# Editing an antibody Fv against a YdhG-like domain-containing protein

The site on this bacterial YdhG-like domain-containing protein posed a mixed chemical problem. Its largely helical surface interleaved acidic and basic side chains with aromatic and aliphatic ones, so a binder had to cover nonpolar carbon while accommodating charges of both signs. All structures and binding outcomes described here were computational predictions, not measurements.

Target sequence: MVVINTFSDFLAKIDNVNHRERTEAILDWILKTFPNLKPEIKWNQPMFTDHGTYIIGFSTAKKHLAVAPEEVTIAKFSDQIKNSGYSHTKGLFRIGWEQEVDYKLLEEIIKFNIEDKLDTTTFWR

Starting Fv: VH: EVKLVESGGGLVKPGGSLKLSCAASGFSVKYKVMSWIRQTPEKRLEWVATILAGGNYTYYPDSVKGRFTISKDNARNTLYLQMSSLRSGDTALYYCTRDDAFTWVFAVWGQGTTVTVSS VL: DVLMTQTPLSLPVSLGDQASISCRSSQSLVNSNGNTYLEWYLQKPGQSPKLLIYKVSNRYSGVPDRFSGSGSGTDFTLKISRVEAEDLGVYYCFQGSHSPDTFGSGTKLEIK

Backbone model:
């Protein structure tokens, strides 16, 4: 049984080198751009919280990186997500491994969640 | 086999411009945080610029902000520092550096390229 | 800007001695996320700097265990338990907790 306790443990399970490097770059970029967010592993997935509330989380699939910023934020950003070329569900959007990462979109999504959840006292919105 | 090689240094007059290059091998600059650090003739180390994996997220101290621009060319696997409005205080040995993820360090250093700003 | 003051500026030693180098910051280096981004670098003669210690006390990969870092807040120390010839050079502390990032002025470790 493998317990994922750090981002490094999560990344070590990604077999494809390019998928691993991209995922690492995104997680590192968030930590450096939003230094007040707390990095966490929950349910074997990397995520970021602020004052105990969930901001954004990630998981990998065969063809994409899944990005989960909560349903309110998917709905608010649905046009921008589509304009970046990404498909989405109600709760996540997908960055295909062959697609470029839209860091500006990620920045805007994370800024929105931090501000919108300033008064949130529960883990989920 | 991770390696950084700086080039493009030289002698330049005050007010002049110069572009430094840092050729990277053994890793992709696209995915890494990279920085320029300079060492003055007095051997003081000064942070000059940082660029994140996203490529358009750059940071500078006030002493160079507006005069220096850090950039990457992912296709050439090369980091750049464009310097303009150079002053005598910019005379230094300029190092290219790469961070490791999640550590906020200068983990890999090149050998440096010298910039001399003199009348 | 955060001023990083190193003492001593020069530290003569005999091989095998313990060495201790101080670094003091003008502001607390404890970030709101609880981390302290205090690092130590060694520049050997004719070489570029190399990372020794990050986040106060963590040895970087390949750094011998005779190097140890300690401290908190504004006061930090690098110790070398038994100095070897390969340890000679200039030691710099560095803080990444406050923008702009800043280095100390250096401590030269040299033979008596």
């Amino acid at each position: 049984m493998v317990v994922i306790n750090t981002f490094s443990d999560f990344l070590a399970k990604i077999d494809n080198v390019n998928h691993r490097e991209r995922t690492e770059a995104i997680l590192d970029w968030i930590l450096k751009t939003f230094p007040n967010l707390k990095p966490e592993i929950k349910w074997n997935q990397p995520m970021f919280t602020d004052h105990g509330t969930y901001i954004i989380g990630f998981s990998t699939a065969k063809k994409h990186l899944a990005v989960a910023p909560e349903e309110v934020t998917i709905a608010k950003f649905s046009d921008q997500i589509k304009n970046s070329g990404y498909s989405h569900t109600k709760g996540l959007f997908r960055i295909g491994w062959e697609q470029e990462v839209d860091y500006k979109l990620l920045e805007e999504i994370i800024k929105f969640n931090i501000e919108d959840k300033l008064d949130t006292t529960t883990f989920w919105r | 086999e991770v390696k950084l090689v700086e080039s493009g240094g030289g002698l330049v007059k005050p007010g002049g411009s110069l572009k430094l290059s840092c050729a990277a091998s053994g890793f992709s600059v696209k995915y890494k945080v990279m920085s320029w650090i300079r060492q003055t003739p007095e051997k003081r180390l000064e942070w000059v610029a940082t660029i994140l994996a996203g490529g358009n997220y750059t940071y500078y101290p006030d002493s160079v902000k507006g005069r220096f621009t850090i950039s990457k060319d992912n296709a050439r696997n090369t980091l750049y520092l464009q310097m303009s409005s150079l002053r005598s205080g910019d005379t230094a040995l300029y190092y290219c550096t790469r961070d490791d993820a999640f550590t906020w360090v200068f983990a890999v250093w090149g050998q440096g390229t010298t910039v001399t700003v003199s009348s | 800007d955060v001023l990083m003051t190193q003492t001593p500026l020069s530290l003569p030693v005999s091989l095998g001695d313990q060495a201790s180098i101080s670094c003091r910051s003008s502001q607390s280096l404890v970030n709101s996320n609880g981390n302290t981004y205090l690092e130590w670098y060694l520049q050997k003669p004719g070489q570029s700097p190399k990372l020794l210690i990050y986040k106060v006390s963590n040895r970087y990969s390949g750094v011998p265990d005779r190097f140890s870092g300690s401290g908190s807040g504004t006061d930090f120390t690098l110790k070398i338990s038994r100095v070897e010839a390969e340890d000679l050079g200039v030691y710099y502390c560095f803080q990444g907790s406050h923008s702009p990032d800043t280095f100390g002025s250096g401590t030269k470790l040299e033979i008596k």

Heavy- and light-chain residues carry the prefixes H: and L:, and target residues carry none. Numbering is sequential along each chain. Each mutant was built on and compared with the template, the best design up to that point.

## H:Y31S/H:A53S/H:D99S/H:W104Y

H:Y31S/H:A53S/H:D99S/H:W104Y appeared highly detrimental to predicted binding. In the template, H:Y31 of CDR-H1 lay against E21, R22 and A25, and H:A53 grazed A25 and Y103. In CDR-H3, H:D99 formed a salt bridge with K32, and H:W104 covered L31 and K32. The mutant could not be placed reliably, perhaps because it gave up both aromatic surface and a charge pair.

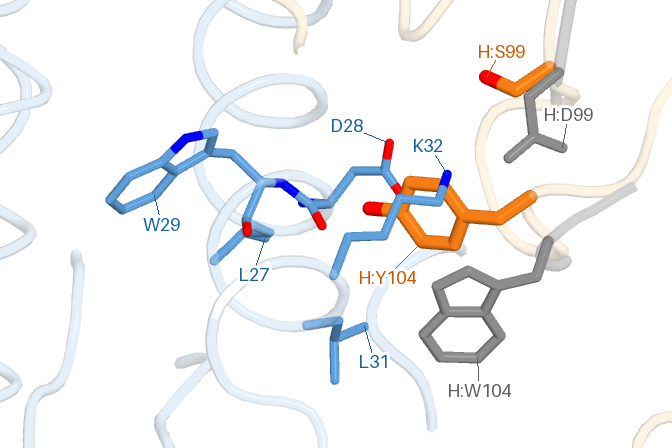
H:W104Y and H:D99S overlaid on the template's pose near D28, L31 and K32, with old side chains gray, new ones orange and target residues blue. The close-ups each come from a single predicted structure, whose polar contacts are dashed; a bond that most other predictions lack is treated as absent in the text.

## H:Y31V/H:A53T/H:G54H/H:Y57W

The computed verdict on H:Y31V/H:A53T/H:G54H/H:Y57W was much poorer binding. Again, no dependable pose emerged. In CDR-H2, H:G54 had skimmed W29 and Y103, while H:Y57 had rested on W29 and hydrogen-bonded to E107. Enlarging three residues of this loop may have crowded it, although valine also removed the ring at H:31.

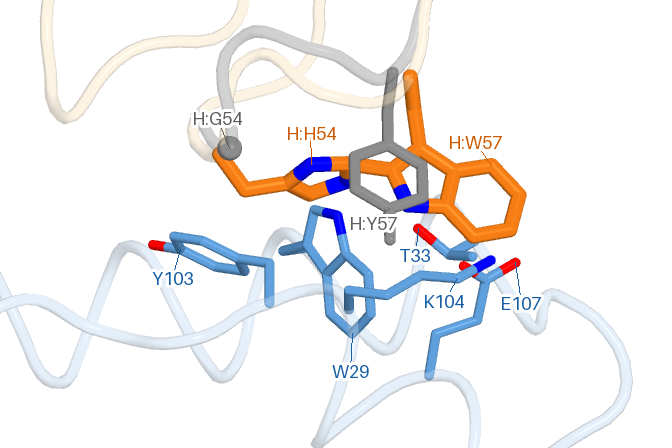
H:Y57W and H:G54H overlaid on the template's pose near W29, Y103 and E107.

## H:Y31F/H:G54P

H:Y31F/H:G54P was a predicted gain for binding. Phenylalanine kept the tyrosine's contacts with E21, R22 and A25, and proline turned the glycine's glancing approach into packing against W29 and Y103. Proline's ring suits aromatic faces and stiffens a loop, making it the likelier contributor, though it was not tested alone. This mutant became the template.

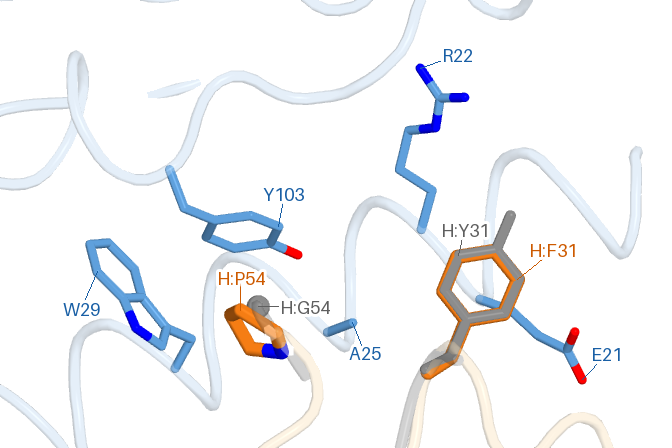
H:Y31F and H:G54P with E21, R22, A25, W29 and Y103.

## H:S28N/H:V33Y

Predicted affinity following H:S28N/H:V33Y turned out far lower. In CDR-H1, H:28 still only brushed E21, and tyrosine at H:33 lay against K32 as valine had. However, H:D99 now sat near the like-charged D28. The bulky ring may have disturbed its neighbors, but the contacts did not explain so large a loss.

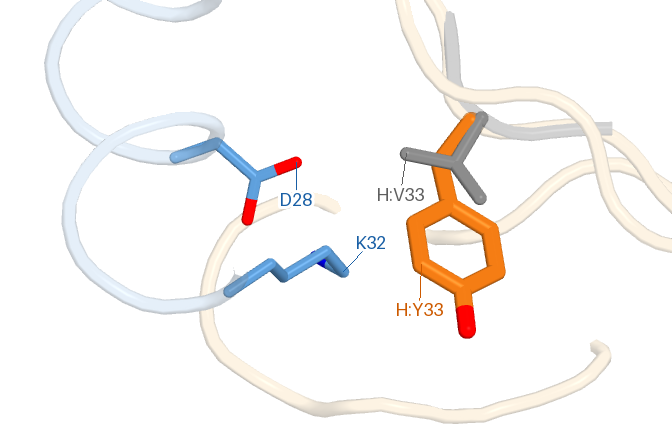
H:V33Y with D28 and K32.

## H:F31L/H:F102L

H:F31L/H:F102L appeared inconsequential for predicted binding. H:F102 of CDR-H3 had nestled among F7, L11, E24, L27, D28 and L31, with a backbone hydrogen bond to D28. Leucine kept that bond but lost L11 and E24, while H:L31 lost R22. The salt bridges from H:K30 to E100 and H:K32 to E24 also disappeared, and H:D99 approached D28. Why these changes cost so little was unclear, and the template was retained.

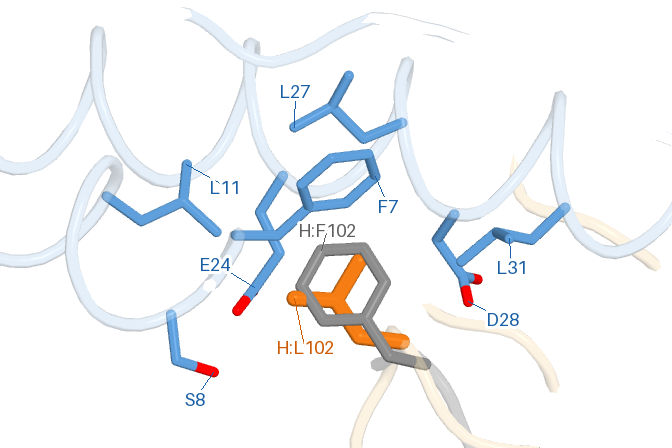
H:F102L with F7, L11, E24, L27, D28 and L31.

## H:S28N/H:F31D/H:A53K/H:D99Y

For H:S28N/H:F31D/H:A53K/H:D99Y, modelled binding worsened sharply. The Fv adopted a different pose, in which H:N28 and H:D31 had no lasting contacts, H:K53 grazed E24, and H:Y99 lay against I4 instead of pairing with K32. Losing that salt bridge and replacing a ring with an acid near E21 plausibly undermined the original arrangement.

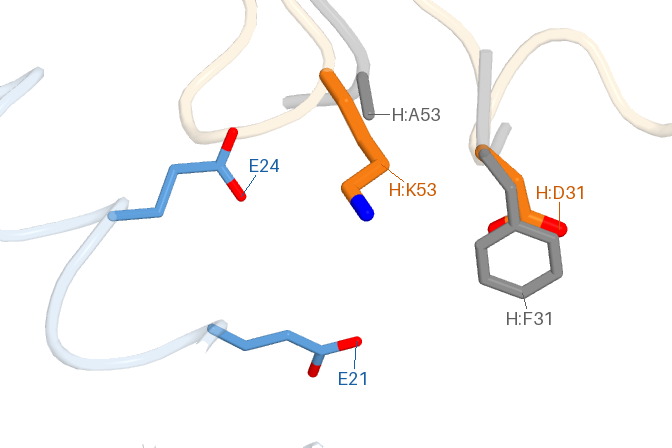
H:F31D and H:A53K near E21 and E24, with the template overlaid on the new pose.

## H:S28D/H:L52T/H:Y57F/L:N33R

H:S28D/H:L52T/H:Y57F/L:N33R was a predicted loss for binding. H:D28 brought negative charge near E21, and threonine at H:52 loosened leucine's packing on W29. H:F57, lacking a hydroxyl, lost the hydrogen bond to E107 and shifted from W29 to T33. In CDR-L1, arginine traded asparagine's bond to the P35 backbone for glancing contacts. The H:K30 salt bridge and H:V33 packing also lapsed, and new hydrogen bonds from H:N56 to W29 and the H:D100 backbone to K32 apparently did not compensate.

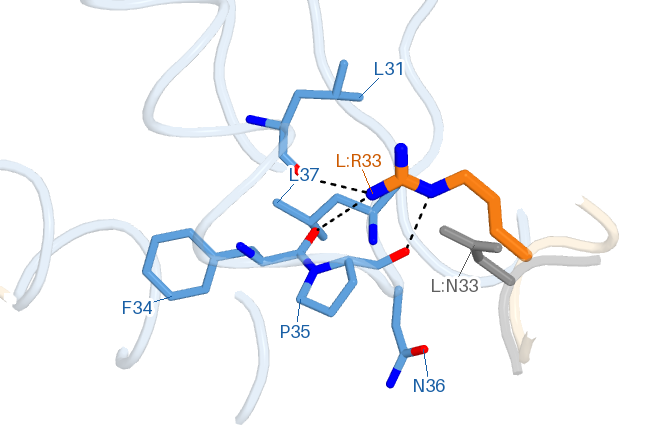
L:N33R with P35, N36 and L37.

## H:S28N/H:F31Y/H:D99E/L:N33H

Computed affinity following H:S28N/H:F31Y/H:D99E/L:N33H turned out higher. H:N28 remained peripheral, the restored H:Y31 kept the same packing, and the longer H:E99 preserved the salt bridge with K32. Histidine at L:33, whose ring can both donate and accept hydrogen bonds, bonded to the backbone of P35, N36 and L37 and packed against N36 and K38. H:W104 gained a hydrogen bond to D28 and packing on L31, while H:T103 lost a backbone bond to K32.

The richer loop contacts offered a plausible explanation, but no edit was isolated. All four were carried into the new template.

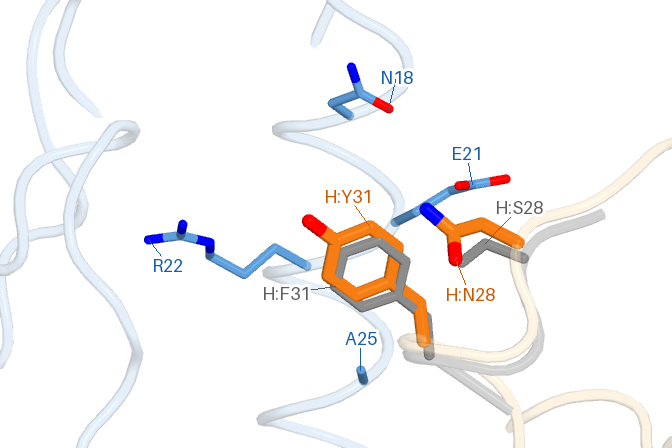
H:F31Y and H:S28N with N18, E21, R22 and A25.

## H:Y31N/H:L52R

H:Y31N/H:L52R appeared detrimental to predicted binding. The smaller H:N31 no longer reached R22. H:L52 had packed against K32 in this template, whereas arginine only skimmed W29, K32 and T33, perhaps disfavored by the lysine's charge. H:V33 lost its packing, and H:Y57 lost both W29 and its bond to E107, despite new hydrogen bonds elsewhere to N18 and N36.

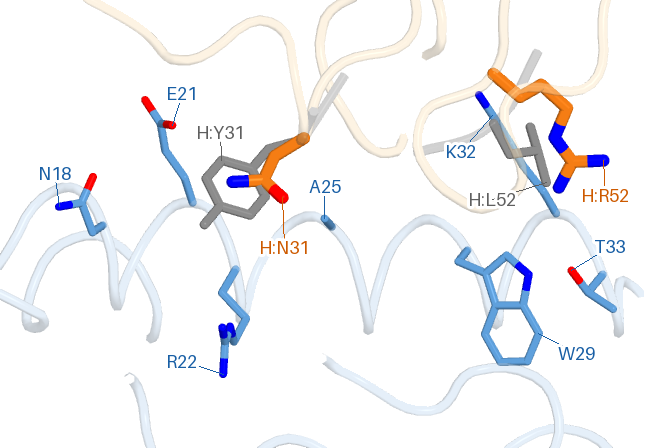
H:Y31N and H:L52R with E21, R22, A25, W29 and K32.

## H:N28Q/H:K30R/H:K32D/H:L52W

The computed verdict on H:N28Q/H:K30R/H:K32D/H:L52W was greatly worsened binding. No reliable pose was obtained. The first two edits were chemically conservative, but H:K32D replaced the salt-bridge partner of E24 with a like charge, and H:L52W added bulk beside the target's K32. Either could have been disruptive.

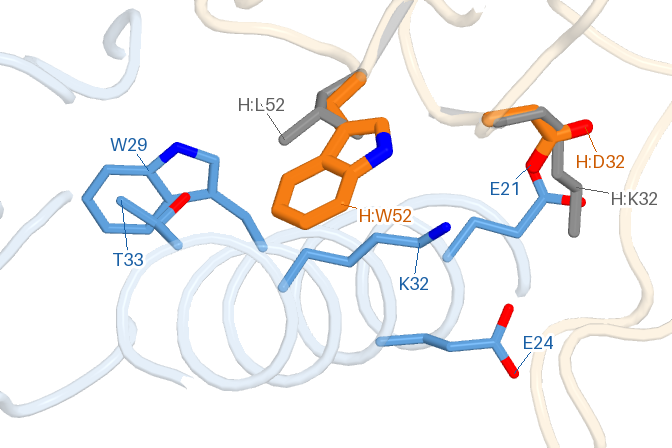
H:L52W and H:K32D overlaid on the template's pose near E24, W29 and K32.

## H:W104F/L:Y37F

H:W104F/L:Y37F was a loss for modelled binding. Phenylalanine at H:104 still covered L31 and K32 but, lacking the indole NH, made no hydrogen bond to D28. H:L52 also slipped off K32. Neither residue at L:37 touched the target consistently, which pointed to the tryptophan edit without excluding an indirect light-chain effect.

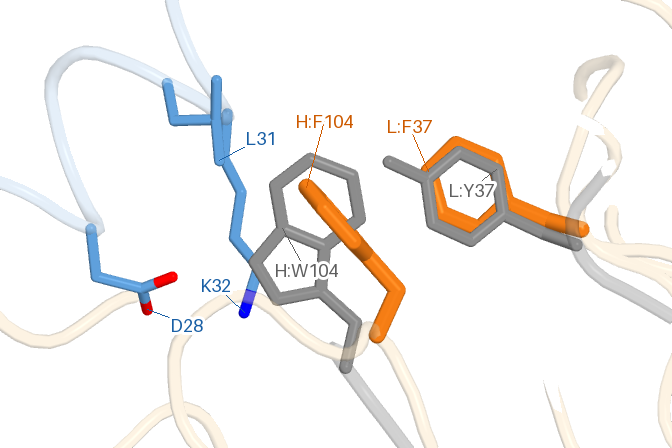
H:W104F and L:Y37F with D28, L31 and K32.

## H:V33L/H:F102L

Predicted affinity following H:V33L/H:F102L turned out lower. H:L33 reached D28 as well as K32, and H:W104 also packed against D28, but the H:E99 salt bridge broke. H:L102 retained only F7 and D28, including the backbone bond. Since H:F102L had been tolerated alongside H:F31L, crowding by H:L33 or the changed template may have mattered.

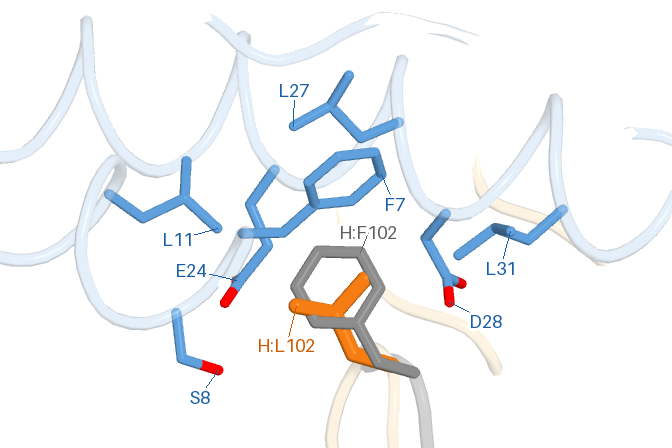
H:F102L with F7, L11, L27, D28 and L31.

## H:L52E/H:T103I

H:L52E/H:T103I appeared strongly detrimental to predicted binding. H:E52 replaced packing on K32 with a salt bridge, and isoleucine at the previously unengaged H:103 met I4. H:F102 reached V3, and H:N28 bonded to N18 and E21. Meanwhile, H:V33 left K32, and H:Y57 lost W29 and its bond to E107. The Fv seemed to have shifted, trading central contacts for peripheral ones.

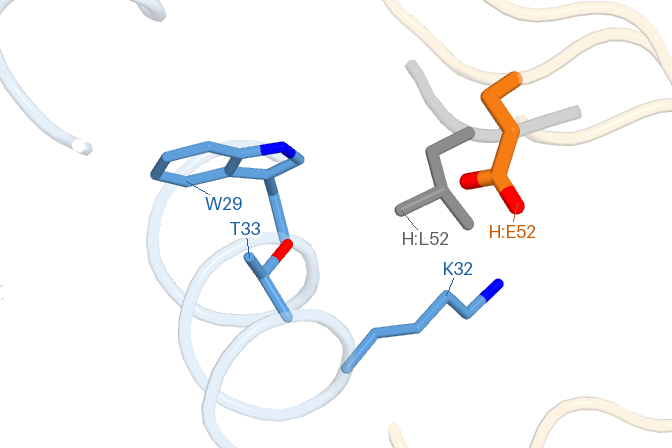
H:L52E with W29, K32 and T33.

## H:V33Y/H:W104F

With H:V33Y/H:W104F, computed binding worsened substantially. H:Y33 still contacted K32, but H:F104 lost L31 and the bond to D28. H:L52 left K32, H:Y57 left W29, and L:H33 exchanged its bond to the P35 backbone for one to N36. The drop exceeded that of H:W104F/L:Y37F, again suggesting that tyrosine was too bulky at H:33.

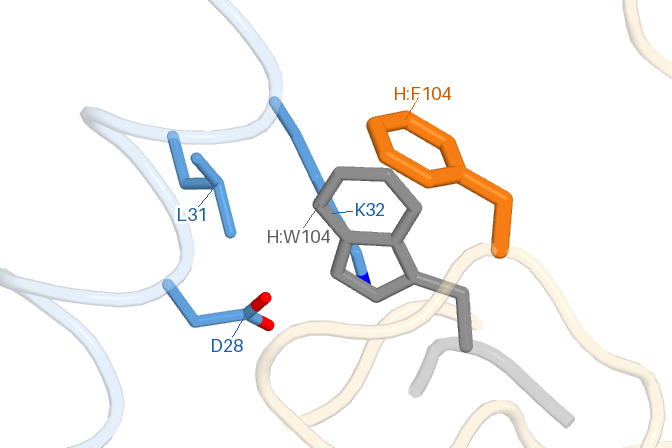
H:W104F with D28, L31 and K32.

## H:N28D/H:V33I/H:L52P/H:Y59F

H:N28D/H:V33I/H:L52P/H:Y59F was a large predicted loss for binding. H:D28 sat near the like-charged E21, H:I33 merely brushed D28 and K32, and H:P52 lost contact with the target. H:F59 gave up the tyrosine's faint contact with T33. Charge repulsion and weaker nonpolar cover of K32 probably both contributed.

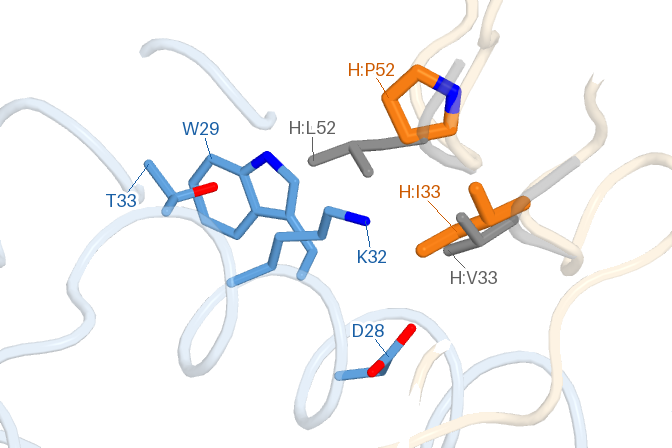
H:V33I and H:L52P with D28, W29, K32 and T33.

## What the target wants from a binder

The best design carried H:S28N/H:G54P/H:D99E/L:N33H. It had a confidently modelled interface and was predicted to bind far better than the starting Fv.

Final Fv: VH: EVKLVESGGGLVKPGGSLKLSCAASGFNVKYKVMSWIRQTPEKRLEWVATILAPGNYTYYPDSVKGRFTISKDNARNTLYLQMSSLRSGDTALYYCTREDAFTWVFAVWGQGTTVTVSS VL: DVLMTQTPLSLPVSLGDQASISCRSSQSLVNSHGNTYLEWYLQKPGQSPKLLIYKVSNRYSGVPDRFSGSGSGTDFTLKISRVEAEDLGVYYCFQGSHSPDTFGSGTKLEIK

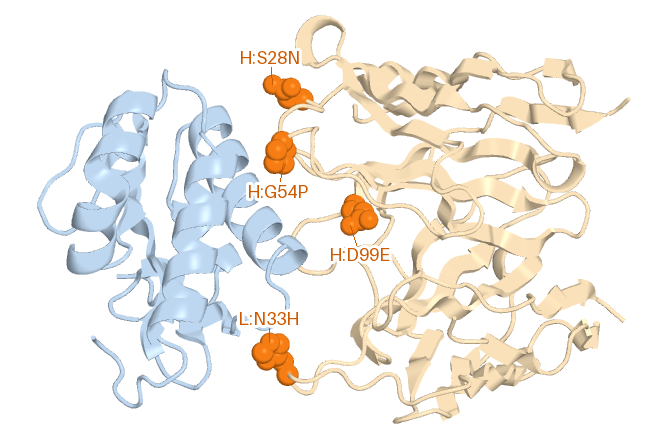
The final complex, with the target pale blue, the binder pale orange and side chains differing from the start as orange spheres.

The predictions favored surrounding the target's K32 with an acid at H:99 for its charge and with valine at H:33, leucine at H:52 and tryptophan at H:104 for its carbon chain. The tryptophan also hydrogen-bonded to D28. Phenylalanine at H:102 covered the nonpolar patch of F7, L11, L27 and L31 more fully than leucine, which was tolerated in one setting.

Around this center, they favored proline at H:54 against W29 and Y103, tyrosine at H:57 for W29 and E107, and histidine at L:33 along the P35–L37 backbone. An aromatic ring suited H:31, though leucine was also tolerated, and lysines at H:30 and H:32 complemented E100 and E24.

The predictions disfavored acids at H:28, H:31 or H:32 near the target's glutamates, larger residues at H:33, small polar residues at H:31, and every tested replacement of H:L52, H:Y57 or H:W104. Because edits always came in groups, these preferences remained inferences.